Editing a minibinder against a UrcA family protein

The target was a UrcA family protein from Pseudomonadota.

Target sequence: MRPLTLIAVATSIFTSVSAFAQAQPERLEFRDDVPIEVYLSLLAQVAPPARDGAEAYLAAFQSRCGRAMRTVELRRAFAEADGDPTLMAMVRASHQRDAATLQRLAAQVSCPPRS

Starting binder sequence: NEKEERIKKIIEKLKPKMREYWKLTGLVKEEEIEKQIDEIIEYFKDSEGDLKFLYNILKYFIENP

A model of the two together, with the target as the first chain:
């Protein structure tokens, strides 16, 4: 019986995420203080291919825009409407291990000027 | 108030997607699926944006296997 093992894993995740959830009331806008690594870890827990696709999307954004995408920007790209089409397609291509499609989609990542 | 209603509707749609995805992929043992749903929902219950992101991801994978 391994309920203690599951509790320990859940406790670690809850500890990291609970601190964020209890800090401020949530709105559609996201908190800017969530580290990207915490968010990627949550993606991996829910749907591992989503983390891989998000990492590819982040790398493409860095390459095209010359800066790291903020966590709130990635969260918004997933959440608004039905998700950013390029992001969602990259997540699918990563899941299918389709490197050629992933490379093509990376070139389509938009680079809006944002303050 | 309206936000709370939108959150409840997202949660109602999100739970079946989590069940479907995890049963389809085997990523979560069937006996643990409901527990993991409850933990994730409790964690994100006040964050409409994060619930919507989960829904969009799961819907996308279910519709594009």

All structures and binding outcomes described here were predicted by computation, and none was measured.

1. For the design with N to T at position 64, predicted binding strength stayed about level with that of the parent sequence, meaning the best design so far. In the binder's terminal loop, N64 had rested against target R92, whereas threonine only grazed it. That contact seemed to matter little, and the edit was not kept.

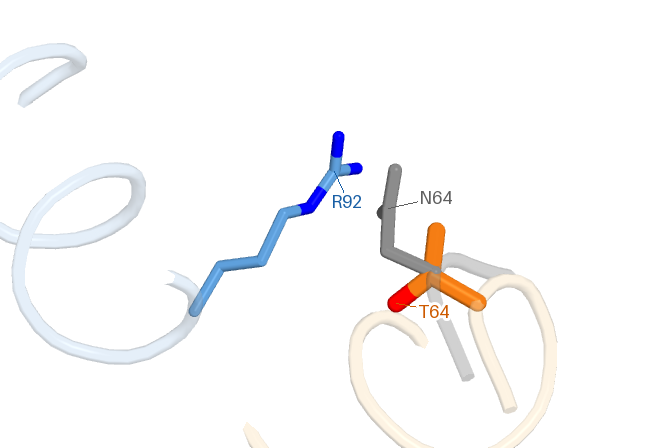
N to T at position 64 beside target R92, with the old side chain gray, the new one orange and target residues blue. These views use one predicted model apiece and draw its polar contacts as dashes; the text counts only contacts that most of the models share.

2. With Y to W at position 43, the binder was predicted to hold the target about as tightly. The tyrosine in helix 2 had only brushed target F20. The larger tryptophan lay against target R31 and L42 and made a backbone hydrogen bond to R31, but these added contacts brought no clear benefit, and the parent sequence stayed.

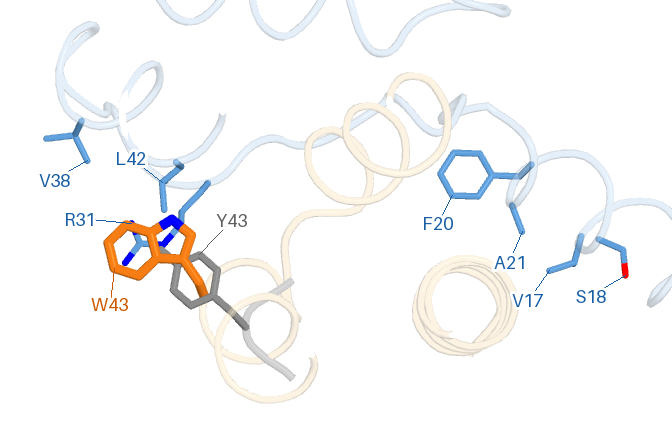
Y to W at position 43, with target residues including F20, R31 and L42.

3. When Y to P at position 43 and D to E at position 50 were made, predicted recognition continued largely unaltered. Proline had no stable target contact. In helix 3, position 50 traded packing on target F30 and a salt bridge with R75 for a hydrogen bond to Y39 and packing on Y39 and L42. The binder shifted, with gains and losses that may have cancelled, and neither edit was kept.

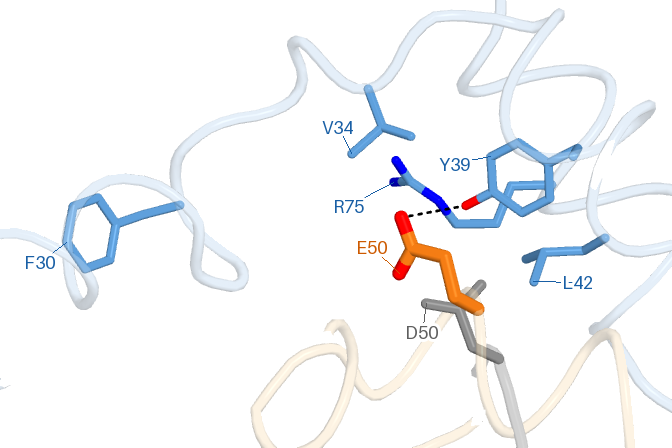
D to E at position 50, with target F30, V34, Y39, L42 and R75.

4. The design with I to M at position 40 and D to Q at position 50 had weaker predicted binding than the parent sequence and was dropped. I40 in helix 2 had skimmed target V46. Neutral glutamine could not reproduce the salt bridge to target R75, a possible cost, but the binder could not be placed reliably enough to tell.

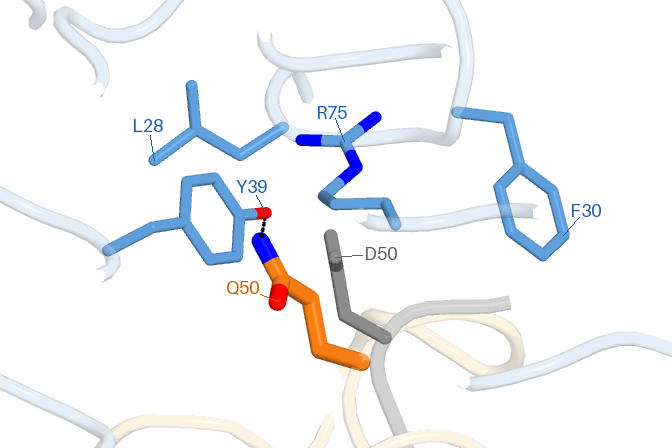
D to Q at position 50, with target L28, F30, Y39 and R75.

5. Introduced together, M to L at position 18 and K to P at position 29 greatly improved predicted binding. Neither old residue had a lasting target contact; L18 in helix 1 now lightly touched target V46, while P29 in a loop still made none. The binder repositioned, and its D50 gained a hydrogen bond to target Y39. Leucine may have adjusted helix packing, or proline stiffened the loop, but their effects were not separated. Both entered the parent sequence.

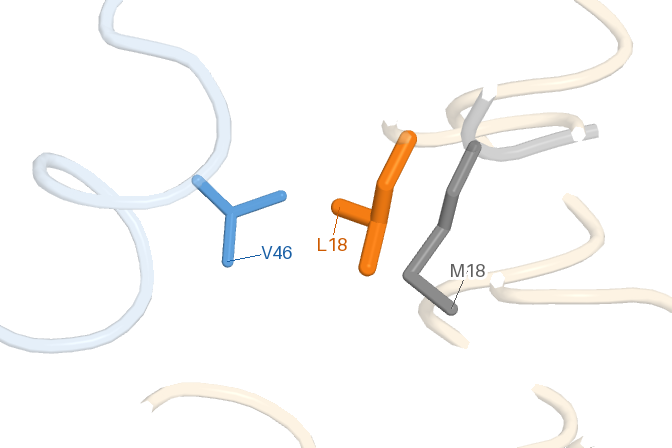
M to L at position 18, with target V46.

6. For the design with K to R at position 3 and F to N at position 61, predicted binding strength fell sharply. R3 in helix 1 gained a salt bridge with target E29 as the binder moved. However, F61 in helix 3 had nestled among target A47, P49, V91 and H95, and the small, polar asparagine hardly reached this largely nonpolar patch. That loss probably outweighed the gain, and both edits were discarded.

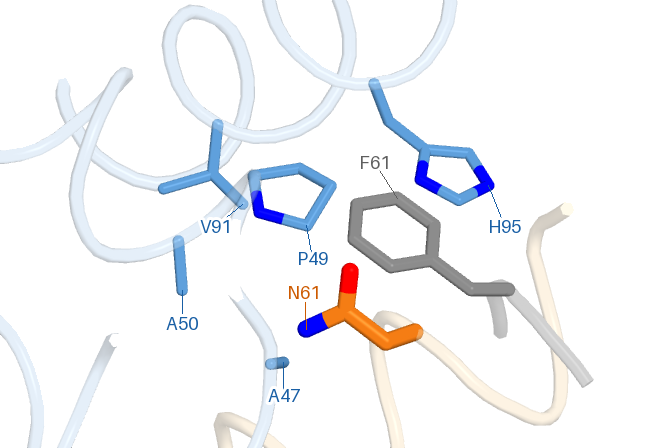
F to N at position 61, with target A47, P49, A50, V91 and H95.

7. With W to F at position 22 and D to E at position 50, the binder was predicted to bind far less tightly, so the parent sequence stood. W22 in helix 1 had hydrogen-bonded to the backbone of target V46, and D50 had engaged target Y39 and R75. No dependable binding geometry emerged, although phenylalanine's lack of a side-chain hydrogen bond donor offered one possible reason.

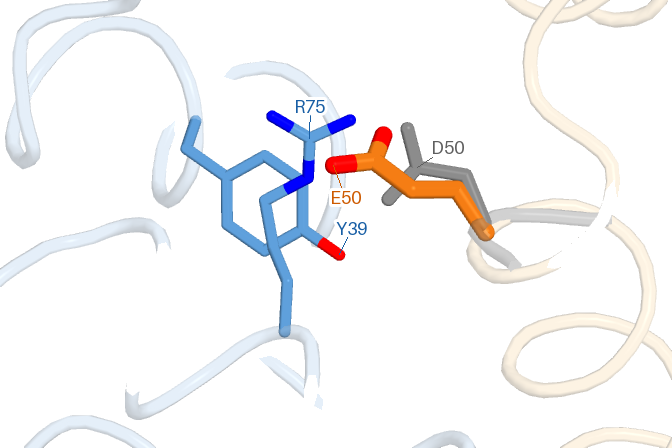
D to E at position 50, with target Y39 and R75 and the variant overlaid on the earlier design's pose.

8. Once T to Q at position 25 and S to N at position 47 were made, predicted recognition deteriorated badly. Position 25 in helix 1 still had no consistent target contact, and loop position 47 still just grazed target R75, so local contacts did not explain the result. The binder did shift, losing the packing of I40 and the hydrogen bond from D50 to target Y39. Neither edit was retained.

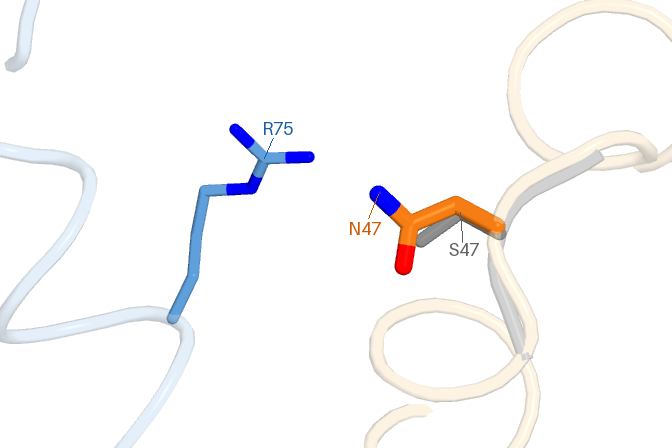
S to N at position 47, with target R75 and the old binder overlaid on the new pose.

9. The design with W to Y at position 22 and D to E at position 50 showed much weaker modelled binding than the parent sequence and was set aside. Tyrosine hydrogen-bonded to the target backbone at Q45 instead of V46. E50 kept the salt bridge with target R75 but lacked the bond to Y39. Either change could have contributed.

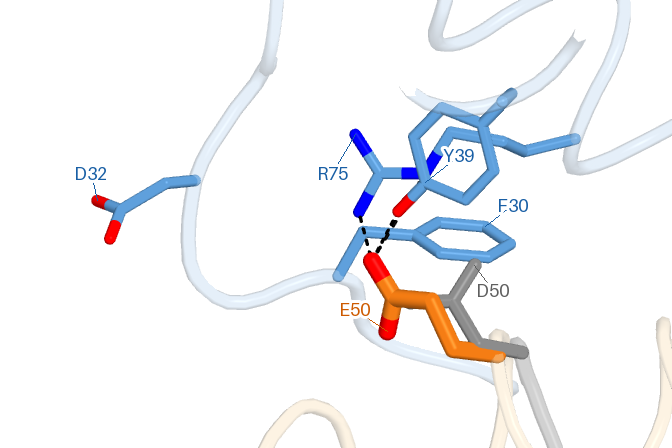
D to E at position 50, with target F30, D32, Y39 and R75 and the old binder overlaid on the new pose.

10. When introduced into this binder, I to N at position 40 and Y to S at position 60 severely impaired predicted binding. I40 had sat against target Q45 and V46, while asparagine scarcely met V46. In helix 3, serine kept contact with target R92 and added a hydrogen bond to it as the binder shifted. Losing nonpolar surface at both positions plausibly cost more than that bond returned, and the edits were dropped.

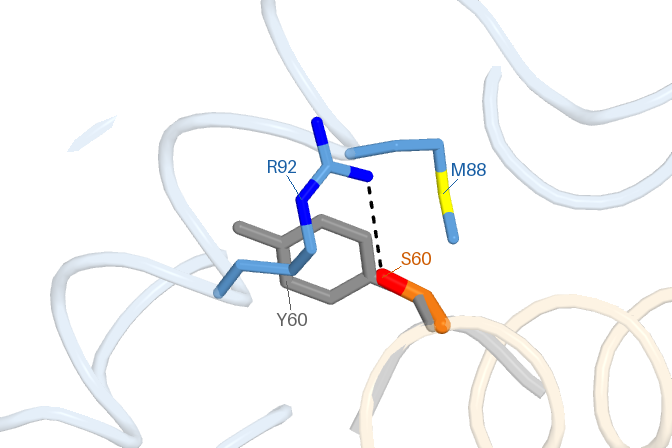
Y to S at position 60, with target M88 and R92 and the old binder overlaid on the new pose.

11. For the design with Y to I at position 43 and K to H at position 52, computed binding strength shrank greatly. Isoleucine touched target L42 as tyrosine had, and position 52 in helix 3 had no persistent target contact before or after. The contacts left this loss unexplained, and the parent sequence was unchanged.

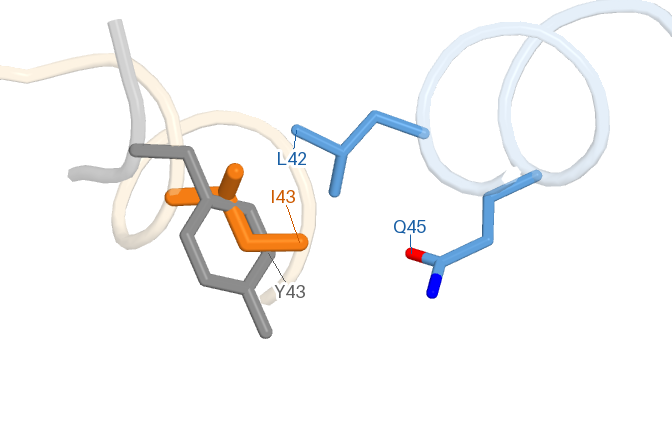
Y to I at position 43, with target L42 and Q45.

12. With E to R at position 39 and I to Q at position 57, the binder was predicted to bind more tightly. Position 39 in helix 2 remained in marginal contact with target Q45, which gained a hydrogen bond from binder Q36 and lost packing from binder I40. In helix 3, I57 had only brushed target A50, M88 and V91, whereas glutamine settled against M88, perhaps through its longer reach. Neither edit could be credited alone, and both were carried forward.

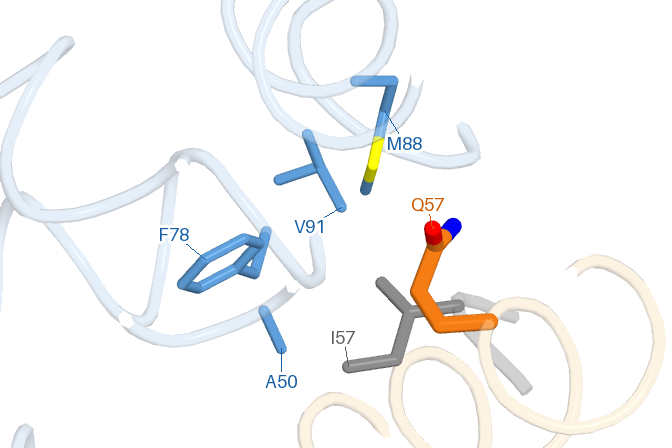
I to Q at position 57, with target A50, F78, M88 and V91.

13. After L to I at position 27 and Q to K at position 57 were made, predicted recognition worsened steeply. Loop position 27 still leaned on target P48, but lysine nearly lost contact with target M88. The binder moved, and its Y60 lost a hydrogen bond to target Q96. A charge beside nonpolar M88 may have been unfavorable, though isoleucine's different branching could also have mattered. Both edits were rejected.

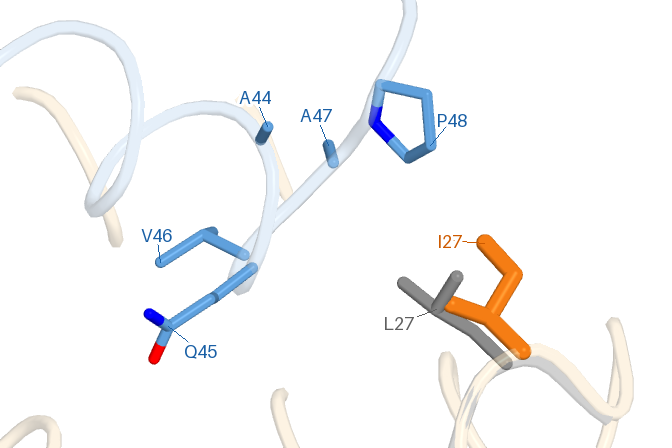
L to I at position 27, with target A44, Q45, V46, A47 and P48.

14. The design with R to K at position 19 and W to F at position 22 had far weaker predicted binding than the parent sequence and was not kept. R19 in helix 1 had made no regular target contact, while W22 had both packed against target V46 and bonded to its backbone. The new complex was too uncertain to interpret, but a second loss involving F22 cast suspicion on removing the tryptophan.

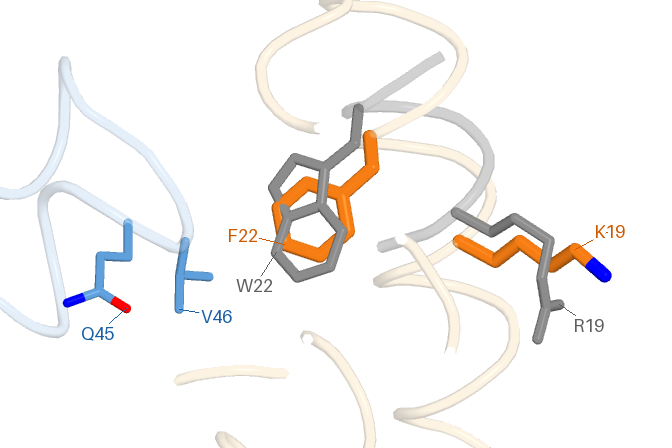
W to F at position 22 and R to K at position 19, with target Q45 and V46.

15. Brought in together, W to R at position 22 and F to N at position 61 greatly impaired modelled binding. Arginine engaged target Q45 in place of V46, and asparagine retained only target P49 from the phenylalanine's four partners. Binder Y21 and L27 also lost their respective contacts with target A47 and P48. Removing two aromatic rings probably loosened the fit across this patch, and the parent sequence stayed.

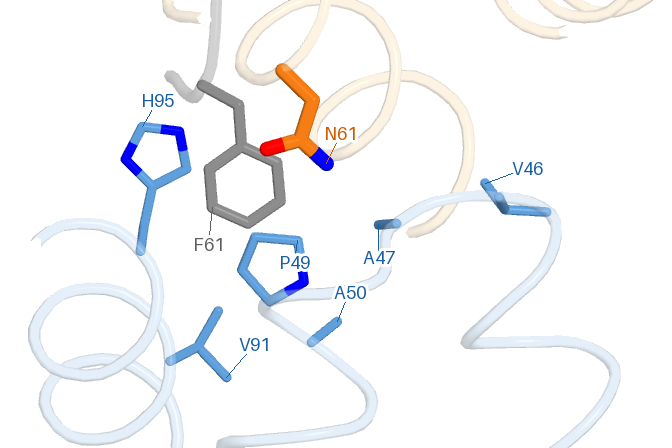
F to N at position 61, with target V46, A47, P49, A50, V91 and H95.

16. For the design with D to E at position 50 alone, predicted binding strength grew. Glutamate preserved the hydrogen bond to target Y39 and the salt bridge with R75, and added packing against F30 and R75. Its extra methylene apparently supplied reach without sacrificing charge, and the edit joined the parent sequence. In designs 3, 7 and 9, the accompanying edits or the different parent sequences may have hidden this benefit.

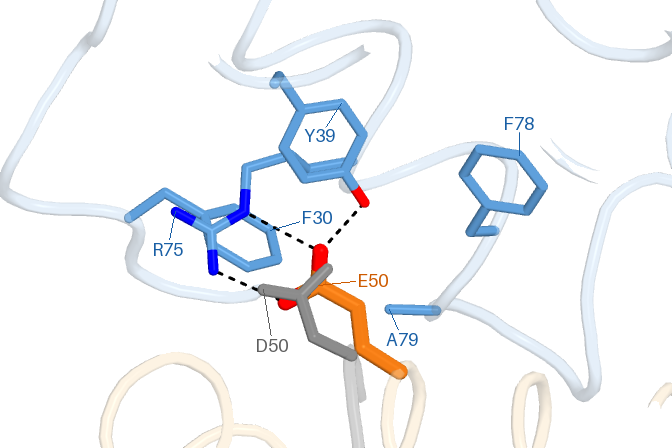
D to E at position 50, with target F30, Y39, R75, F78 and A79.

17. With Y to A at position 21, the binder was expected to bind less tightly. The tyrosine in helix 1 had covered target A47, while alanine made no stable contact. The binder shifted, moving the hydrogen bond of W22 from the backbone of target V46 to that of Q45. The ring therefore seemed to help seat its neighbors as well, and Y21 was retained.

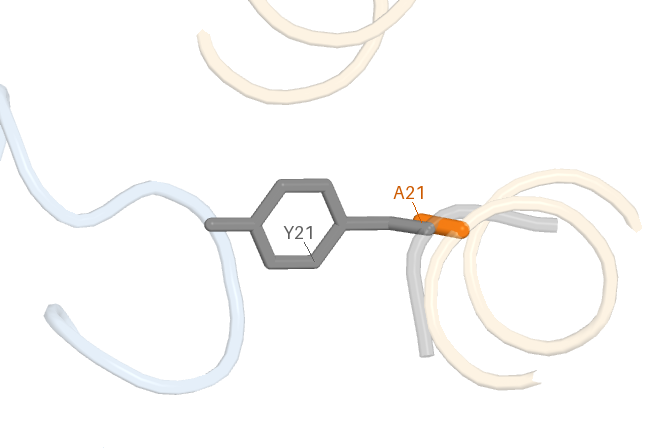
Y to A at position 21, with the old binder overlaid on the new pose and no target residue near enough to draw.

18. When L to M at position 27 and F to L at position 61 were made, predicted recognition deteriorated. Methionine kept the contact with target P48 and added Q45, but leucine held only target P49 and H95, giving up A47 and V91. A smaller nonpolar side chain may have filled that site less completely than the ring. Neither edit was adopted.

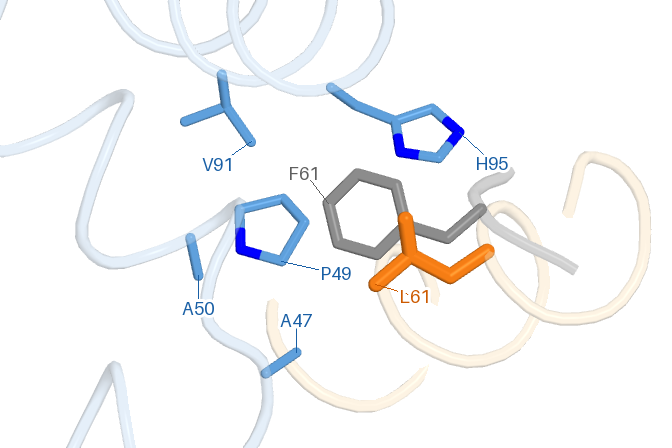
F to L at position 61, with target A47, P49, A50, V91 and H95.

19. The design with F to N at position 44 and L to S at position 54 showed much weaker computed binding than the parent sequence and was discarded. F44 in helix 2 had pressed against target Y39, and L54 in helix 3 against target V46. No trustworthy placement of the binder resulted. Two smaller, polar side chains may have weakened the interface, the binder's own core, or both.

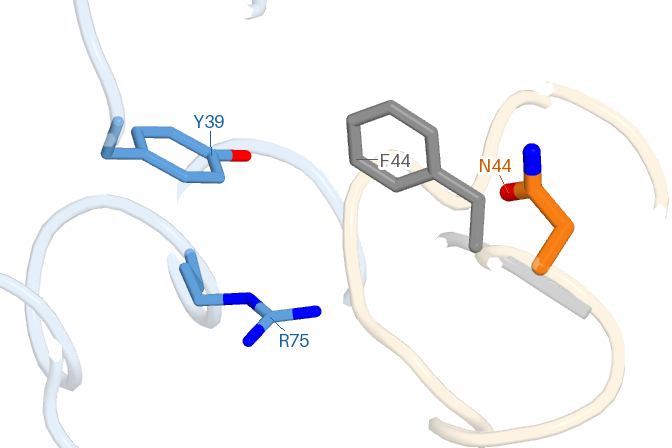
F to N at position 44, with target Y39 and R75 and the variant overlaid on the earlier design's pose.

Design 16 was the best overall, with a confidently modelled interface and far better predicted binding than the start. It carried M to L at position 18, K to P at position 29, E to R at position 39, D to E at position 50 and I to Q at position 57.

Final binder sequence: NEKEERIKKIIEKLKPKLREYWKLTGLVPEEEIEKQIDRIIEYFKDSEGELKFLYNQLKYFIENP

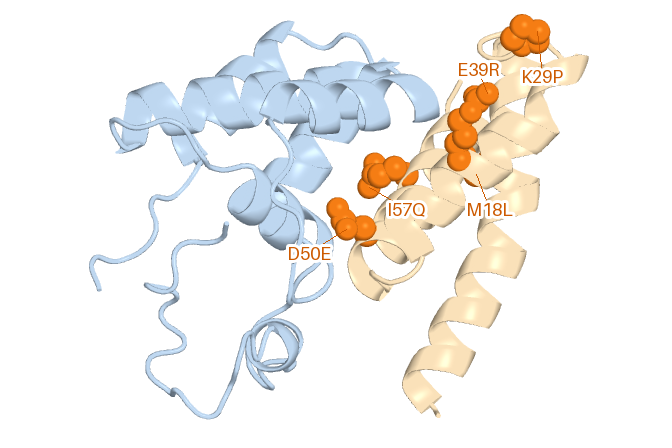
The whole final complex, with the target pale blue, the binder pale orange and side chains that differ from the start as orange spheres.

Against this target, the predictions favored nonpolar and aromatic cover for target residues V46 to P49. Binder I40, L54 and L58 met V46, Y21 met A47, L27 met P48, and F61 spanned A47, P49, V91 and H95. They also favored tryptophan at position 22, bonded to the backbone of target V46. Among these binder residues, only Y21 was tested alone.

Around target Y39 and R75, the predictions favored glutamate over aspartate at binder position 50, alongside the binder's aromatic Y43 and F44. Neutral glutamine at position 57 was favored together with R39, as was L18 with P29, a pair that hardly touched the target.

The predictions argued against replacing W22, shrinking the rings at positions 21 and 61, or putting small polar residues at positions 40, 44 and 54, although most of that evidence came from paired edits. They favored adding contact while preserving the existing packing and hydrogen bonds.